# Nanobody mutations at an acylphosphatase surface

A tryptophan at the very end of the chain marked the site on the target, an acylphosphatase from Eubacteriales. All structures and effects described here were computed, not measured, and real binding may differ.

Target sequence: MVRFYIRVSGRVQGVGFRWFTSMTASRLDLTGWVRNREDGDVEMEVQGDEGPVEEFIQAVSQGPRYAIVEDMERKKLTPEPGERSFHERGSLW

Starting nanobody: QLQLVESGGGLVQAGGSMRLSCAASRNIVDLLMGWHRQAPGKQRELVAKIYGTYTYYADSVKGRFTISRDNTKNTVYLQMNSLKVEDTAVYYCAAKNLVTYVEYWGQGTQVTVSS

Folding the sequences together gives this model.
């Protein structure tokens, strides 16, 4: 069980990045959250088994079709016990 | 612009069933569609959502509610079975563009479950 904070820069807002991230996490049985930052970046936390988390990070580094990921920062965090979903933070959905 | 109009709400006895419909003014194939609800004094919460073959249900309604869509009629449905008094709320149809994140909301329909 590992957890990461991830922040991506580039053409990452307005291109379906948050939905892409959410669907990727769902397919890999990962938990966490994603949101747009006011500075134009997308940030997230992701948690799960090491293999699936590395697959998630590779997918996010590519992004969806019209995204251009110019930079990625990641920071290892302490896992959150009991987290059961991946969601867009600040969203009713 | 997209207009969403809910119908099918009303009064129902606990244990009963009800189907809500949401008619969209144009094509909804590429939109995330969903049903949200707001009970008195509570925040609006997601009930169910659908995109393509993907569906999601809140834990409180799993096994009792079913979201579906008919793309030829631009309509989304919420079948609600085994209704509880706790399901009493205004139910809102919503749509979300997954690229632009623009959201559209209906005006809501009241569902009241009596014991």
């Amino acid at each position: 069980m590992v957890r990461f904070y991830i922040r991506v820069s580039g053409r990452v807002q307005g291109v379906g990045f948050r939905w892409f991230t959410s669907m990727t996490a769902s397919r890999l049985d990962l938990t966490g959250w994603v949101r747009n930052r006011e500075d134009g970046d997308v940030e997230m936390e992701v948690q799960g088994d090491e293999g699936p988390v590395e697959e998630f990070i590779q997918a996010v580094s590519q992004g969806p079709r019209y995204a251009i990921v110019e930079d990625m920062e990641r920071k290892k965090l302490t896992p959150e016990p009991g987290e059961r979903s991946f969601h867009e933070r600040g969203s009713l959905w | 612009q997209l207009q969403l109009v809910e119908s099918g709400g009303g009064l129902v006895q606990a244990g009963g069933s009800m189907r809500l419909s949401c008619a969209a003014s144009r094509n909804i194939v590429d939109l995330l569609m969903g049903w949200h609800r707001q009970a008195p004094g509570k925040q609006r919460e997601l009930v169910a959502k659908i995109y393509g073959t993907y569906t999601y249900y809140a834990d409180s309604v799993k096994g009792r509610f079913t979201i579906s869509r008919d793309n030829t009629k631009n309509t989304v449905y919420l079948q609600m079975n085994s209704l509880k008094v706790e399901d009493t709320a205004v139910y809102y149809c919503a749509a979300k563009n997954l690229v632009t994140y623009v959201e559209y909301w209906g005006q809501g329909t009241q569902v009241t479950v009596s014991s």

Numbering ran sequentially along each chain, without an antibody scheme. In the starting design, the first baseline, binder residues including L32, K49, K96 and E103 surrounded the target's terminal W93, while Y51, Y54 and L98 lay against the target's helical W19.

## Design 1

Owing to Y to L at position 54, N to F at position 97 and L to D at position 98, the predicted complex strengthened greatly. In CDR3, L98 had only rested against target W19. D98 kept that contact, formed a salt bridge with target R18 and hydrogen-bonded to the backbone of target G14, V15 and G16, a loop whose amides plausibly suited a carboxylate. Binder F97 grazed W19, where N97 had lacked a stable partner.

In CDR2, L54 kept target M23 and traded W19 for F20. The pose shifted: binder Y51 gained F20 and a hydrogen bond to V15, while K96 lost its salt bridge to target E88. D98 offered the likeliest explanation, although no mutation was isolated. All three entered the baseline.

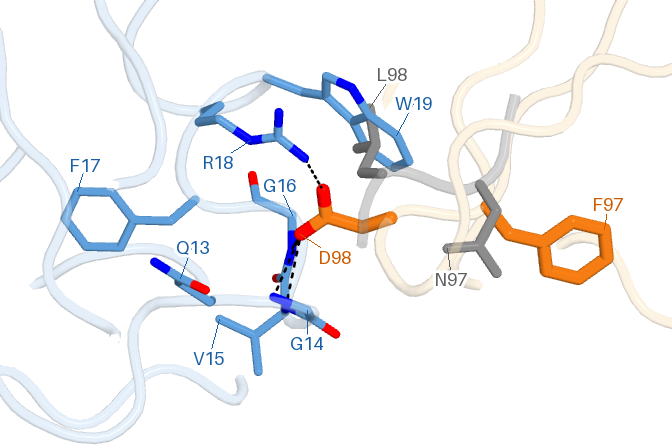
Positions 98 (L to D) and 97 (N to F), old side chains gray and new orange, beside target Q13 through W19 in blue. Here and below, any dashes link polar atoms that lie close in one sampled model; the discussion ignores those that don't recur across predictions.

## Design 2

The predicted outcome of L to F at position 54 and F to Y at position 97 was a large loss of engagement. No reliable pose emerged. The larger F54 may have fitted poorly against target F20 and M23, though the added hydroxyl at 97 could also have mattered.

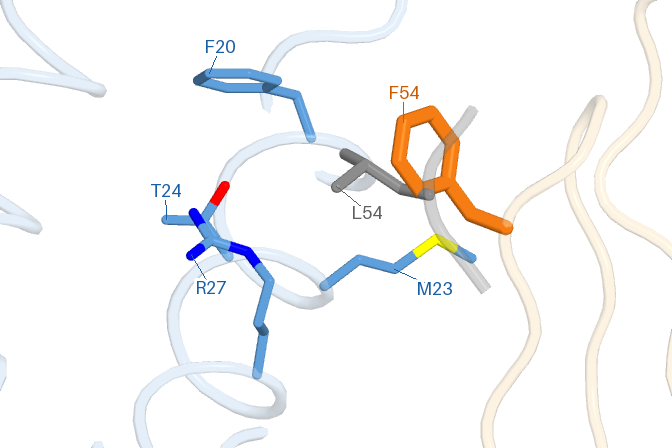
L to F at position 54, near target F20 and M23.

## Design 3

Following L to Y at position 31, K to L at position 96 and D to L at position 98, the nanobody was expected to bind far more weakly. Leucines could reproduce neither K96's hydrogen bond to target S91 nor D98's polar network, a likely cost. L31 had only brushed target W19.

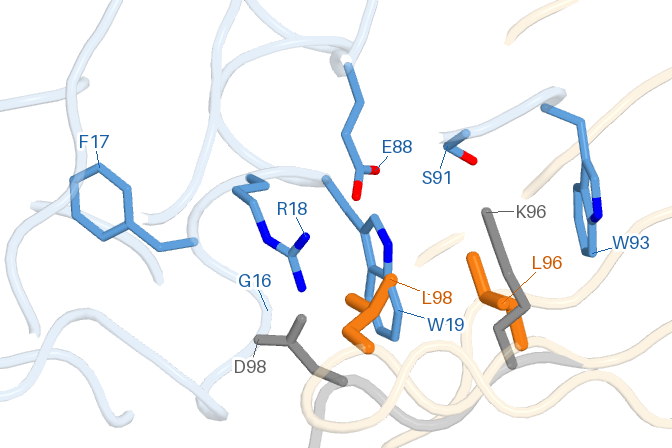
Positions 98 (D to L) and 96 (K to L), with target R18, W19 and S91.

## Design 4

With A to R at position 95 and D to L at position 98, the modelled complex weakened sharply. Restoring leucine removed the charge paired with target R18, while arginine may have crowded a position that scarcely reached target W93.

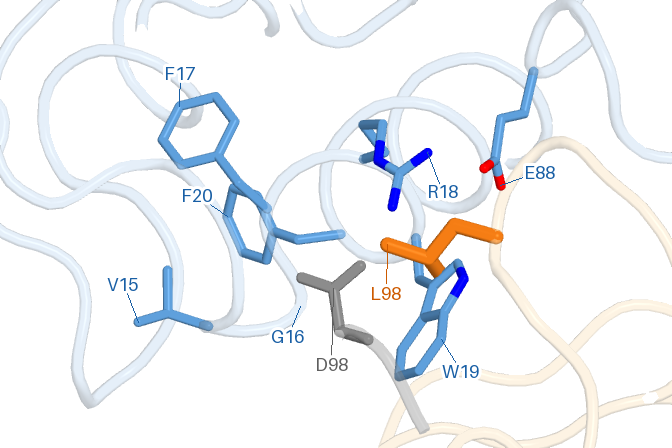
D to L at position 98, beside target G16 and R18.

## Design 5

The computed result of L to W at position 32, I to W at position 50 and D to V at position 98 was much poorer engagement. In CDR1, L32 had touched both target tryptophans, perhaps leaving little room for a third. I50 had been peripheral, and valine lacked D98's hydrogen-bonding side chain.

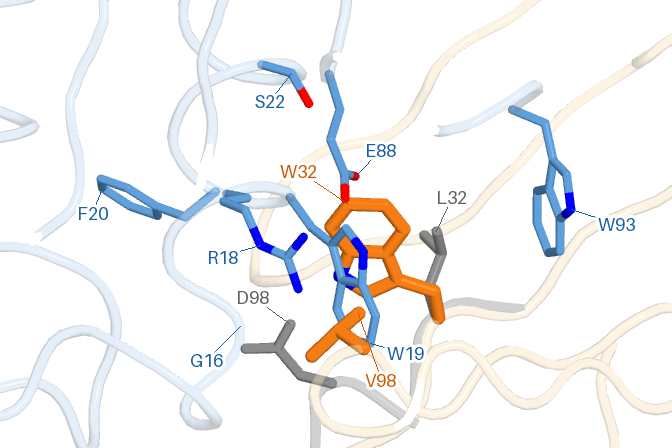
Positions 98 (D to V) and 32 (L to W), with target R18, W19 and W93.

## Design 6

After L to F at position 54, K to L at position 96 and E to S at position 103, predicted binding was far weaker. K96 and E103 had both contacted target W93, and L54 the target helix, so two patches may have been disturbed together.

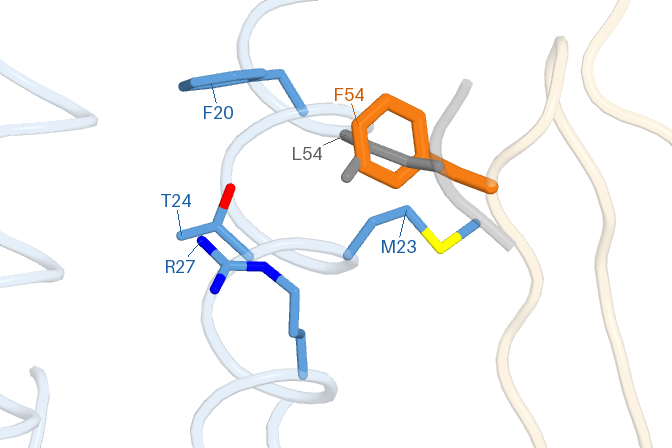
L to F at position 54, alongside target F20, M23 and R27.

## Design 7

Owing to L to F at position 54 and D to P at position 98, the predicted complex weakened greatly. Besides the added bulk near target F20, proline removed the carboxylate facing the target loop and may have distorted CDR3.

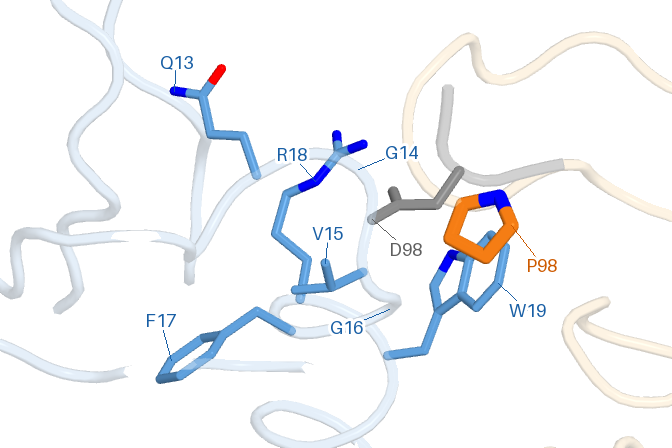
D to P at position 98, beside target G14 through R18.

## Design 8

The outcome of T to E at position 53 and E to S at position 103 was an improvement in predicted engagement. Neither residue at 53, in CDR2, made a lasting target contact. The smaller S103 kept a hydrogen bond to target W93 but gave up glutamate's packing there.

Elsewhere, binder Y101 gained contacts with target R18 and W19, including a hydrogen bond to W19, while framework L46 lost W93. CDR3 may have settled more favorably, but the contacts did not show which mutation helped. Both joined the baseline.

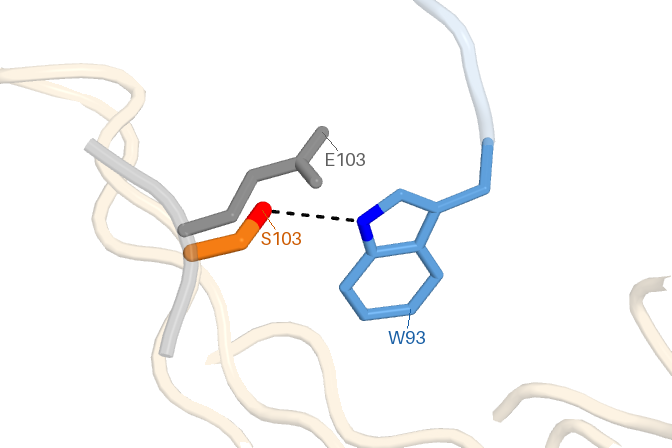
E to S at position 103, next to target W93.

## Design 9

Following G to Y at position 34, L to W at position 54 and D to F at position 98, modelled binding fell far below the new baseline. Aromatic rings may have crowded target W93, which G34 had skimmed, and the helix beside L54. Phenylalanine also offered no charge for target R18.

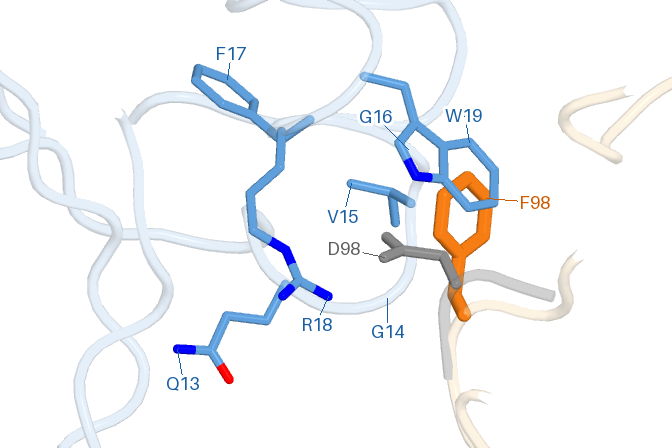
D to F at position 98, near target G14 through W19.

## Design 10

With L to V at position 54 and S to Y at position 103, the computed complex became much weaker. Valine may have been too short for target F20 and M23, or tyrosine too large to replace serine beside target W93.

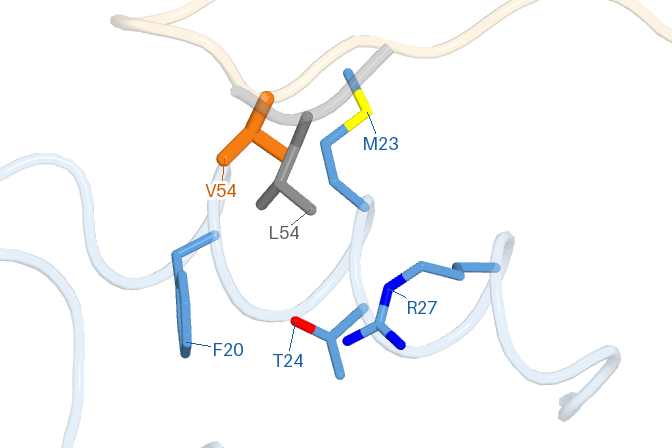
L to V at position 54, near target F20 and M23.

## Design 11

The expected result of L to M at position 31 and K to I at position 96 was a large loss of engagement. K96 had lain against both target tryptophans while hydrogen-bonding to S91. Branched, nonpolar isoleucine could not fill both roles, a likelier cause than the change at marginal L31.

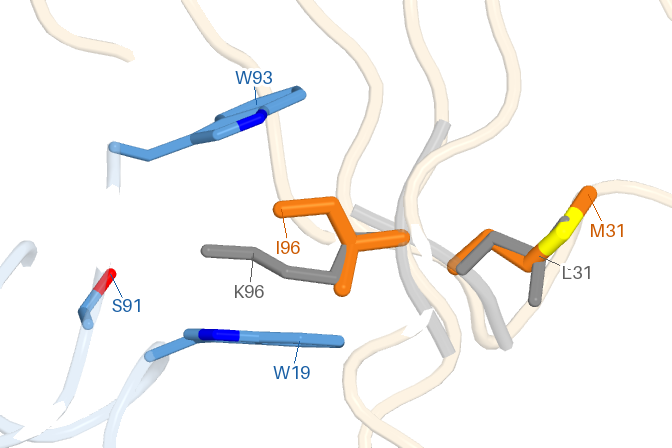
Positions 96 (K to I) and 31 (L to M), with target W19, S91 and W93.

## Design 12

After Y to H at position 51 and D to S at position 98, the nanobody was predicted to bind much more weakly. Both original residues had hydrogen-bonded to the backbone of target V15. Their replacements were polar but shorter, suggesting that polarity without the same reach or charge was insufficient.

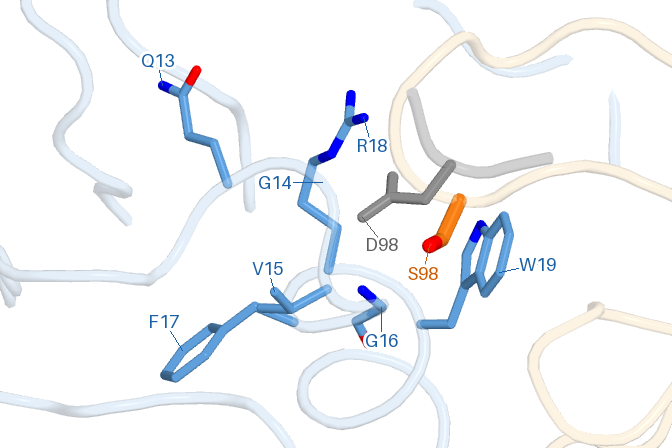
D to S at position 98, beside target G14, V15 and G16.

## Design 13

Owing to Y to R at position 51 and Y to E at position 101, the modelled complex weakened severely. Y51 had covered target W19, F20 and M23, a nonpolar surface probably ill-suited to a charge. Y101 had hydrogen-bonded to target E88, which glutamate might repel.

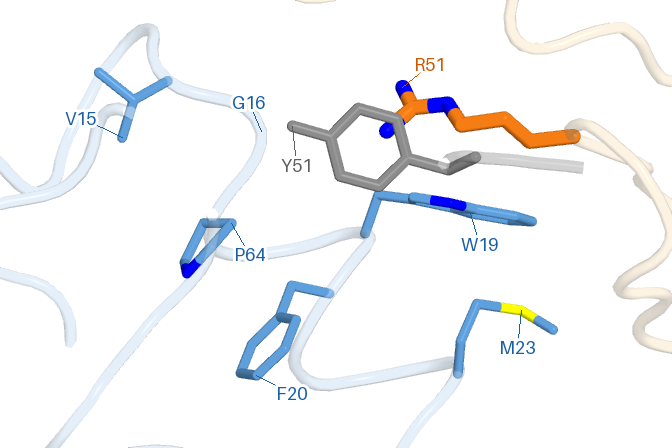
Y to R at position 51, with target V15, W19 and F20.

## Design 14

The predicted outcome of Y to D at position 51, L to G at position 54 and D to G at position 98 was a steep loss of engagement. These mutations presumably stripped CDR2's hydrophobic cover from the target helix while removing the carboxylate held by the adjoining loop.

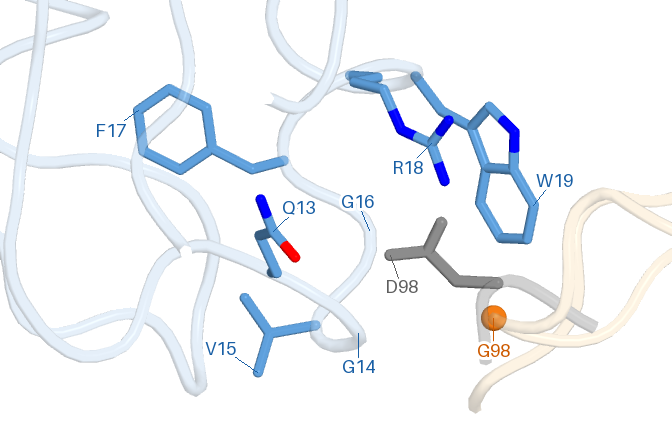
D to G at position 98, beside target G14 through R18.

## Design 15

Following G to E at position 34, F to Y at position 97 and S to R at position 103, computed binding was far weaker. Two small residues near target W93 became long and charged, possibly obstructing it. F97 had made only glancing contact with target W19.

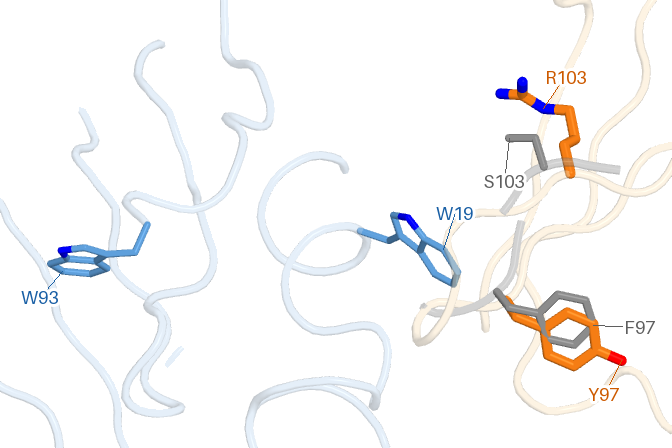
Positions 97 (F to Y) and 103 (S to R), with target W19 and W93.

## Design 16

With V to E at position 29, Y to T at position 51 and L to W at position 54, the predicted complex weakened greatly. V29 had grazed target R65, but any new charge attraction there did not compensate. Threonine probably could not span Y51's contacts, and tryptophan may have overfilled leucine's place.

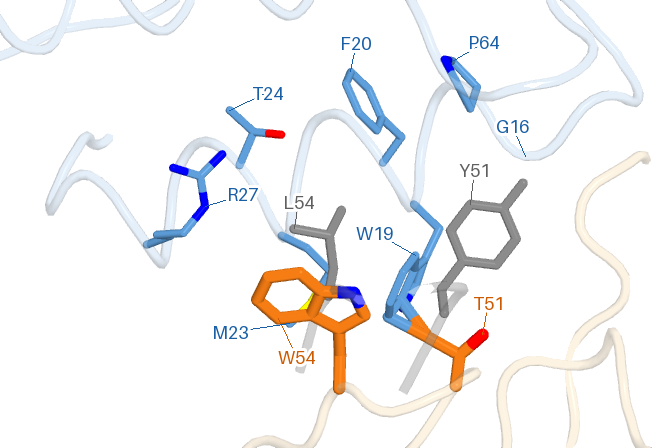
Positions 51 (Y to T) and 54 (L to W), with target W19, F20 and M23.

## Design 17

The modelled result of L to Y at position 32, D to F at position 98 and S to V at position 103 was much poorer engagement. The side chains hydrogen-bonding to the target loop and W93 both became nonpolar, a probable cost, and tyrosine added bulk beside the target tryptophans.

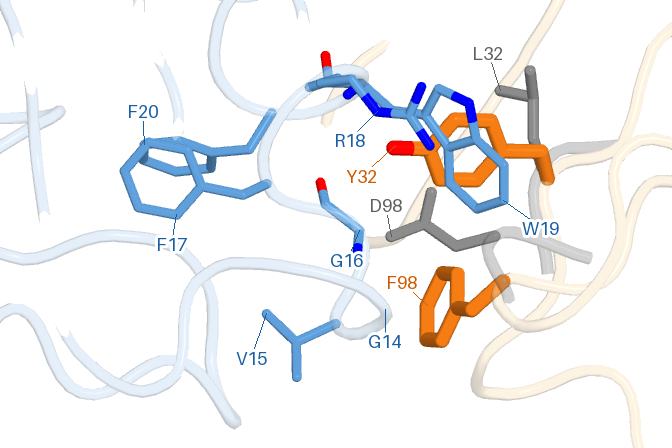
Positions 98 (D to F) and 32 (L to Y), with target G16, R18 and W19.

## What the predictions favored

Design 8 was the best overall, with predicted binding far better than at the start. It carried E53, L54, F97, D98 and S103.

Final sequence: QLQLVESGGGLVQAGGSMRLSCAASRNIVDLLMGWHRQAPGKQRELVAKIYGELTYYADSVKGRFTISRDNTKNTVYLQMNSLKVEDTAVYYCAAKFDVTYVSYWGQGTQVTVSS

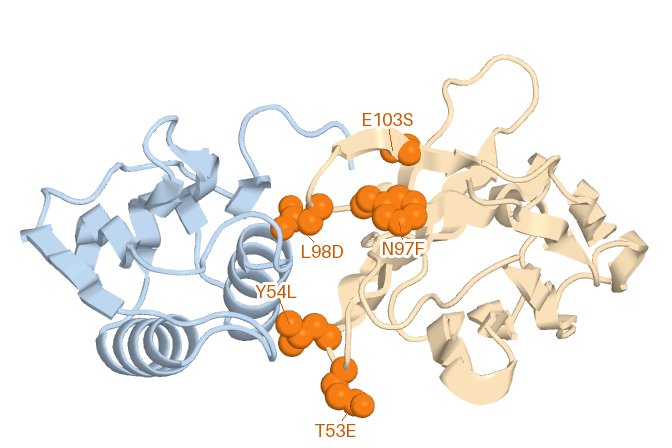
The final complex, with the target pale blue, the nanobody pale orange and the mutated side chains as orange spheres.

The predictions favored aspartate at binder position 98, facing the target's G14–G16 backbone and R18. Against the target helix they favored tyrosine at 51 and a medium-sized aliphatic leucine at 54, with another tyrosine at 101 linking target R18, W19 and E88. Around target W93 they favored leucine at 32, lysine at 96 and a small hydrogen-bonding residue at 103, supported by the unchanged H36, K49 and A94.

They argued against replacing D98, Y51 or K96, resizing L54, or putting bulky residues at 32, 34 or 103. These preferences remained inferences: every design combined mutations, and none of the weaker-ranked variants gave a dependable pose in which new contacts could be examined.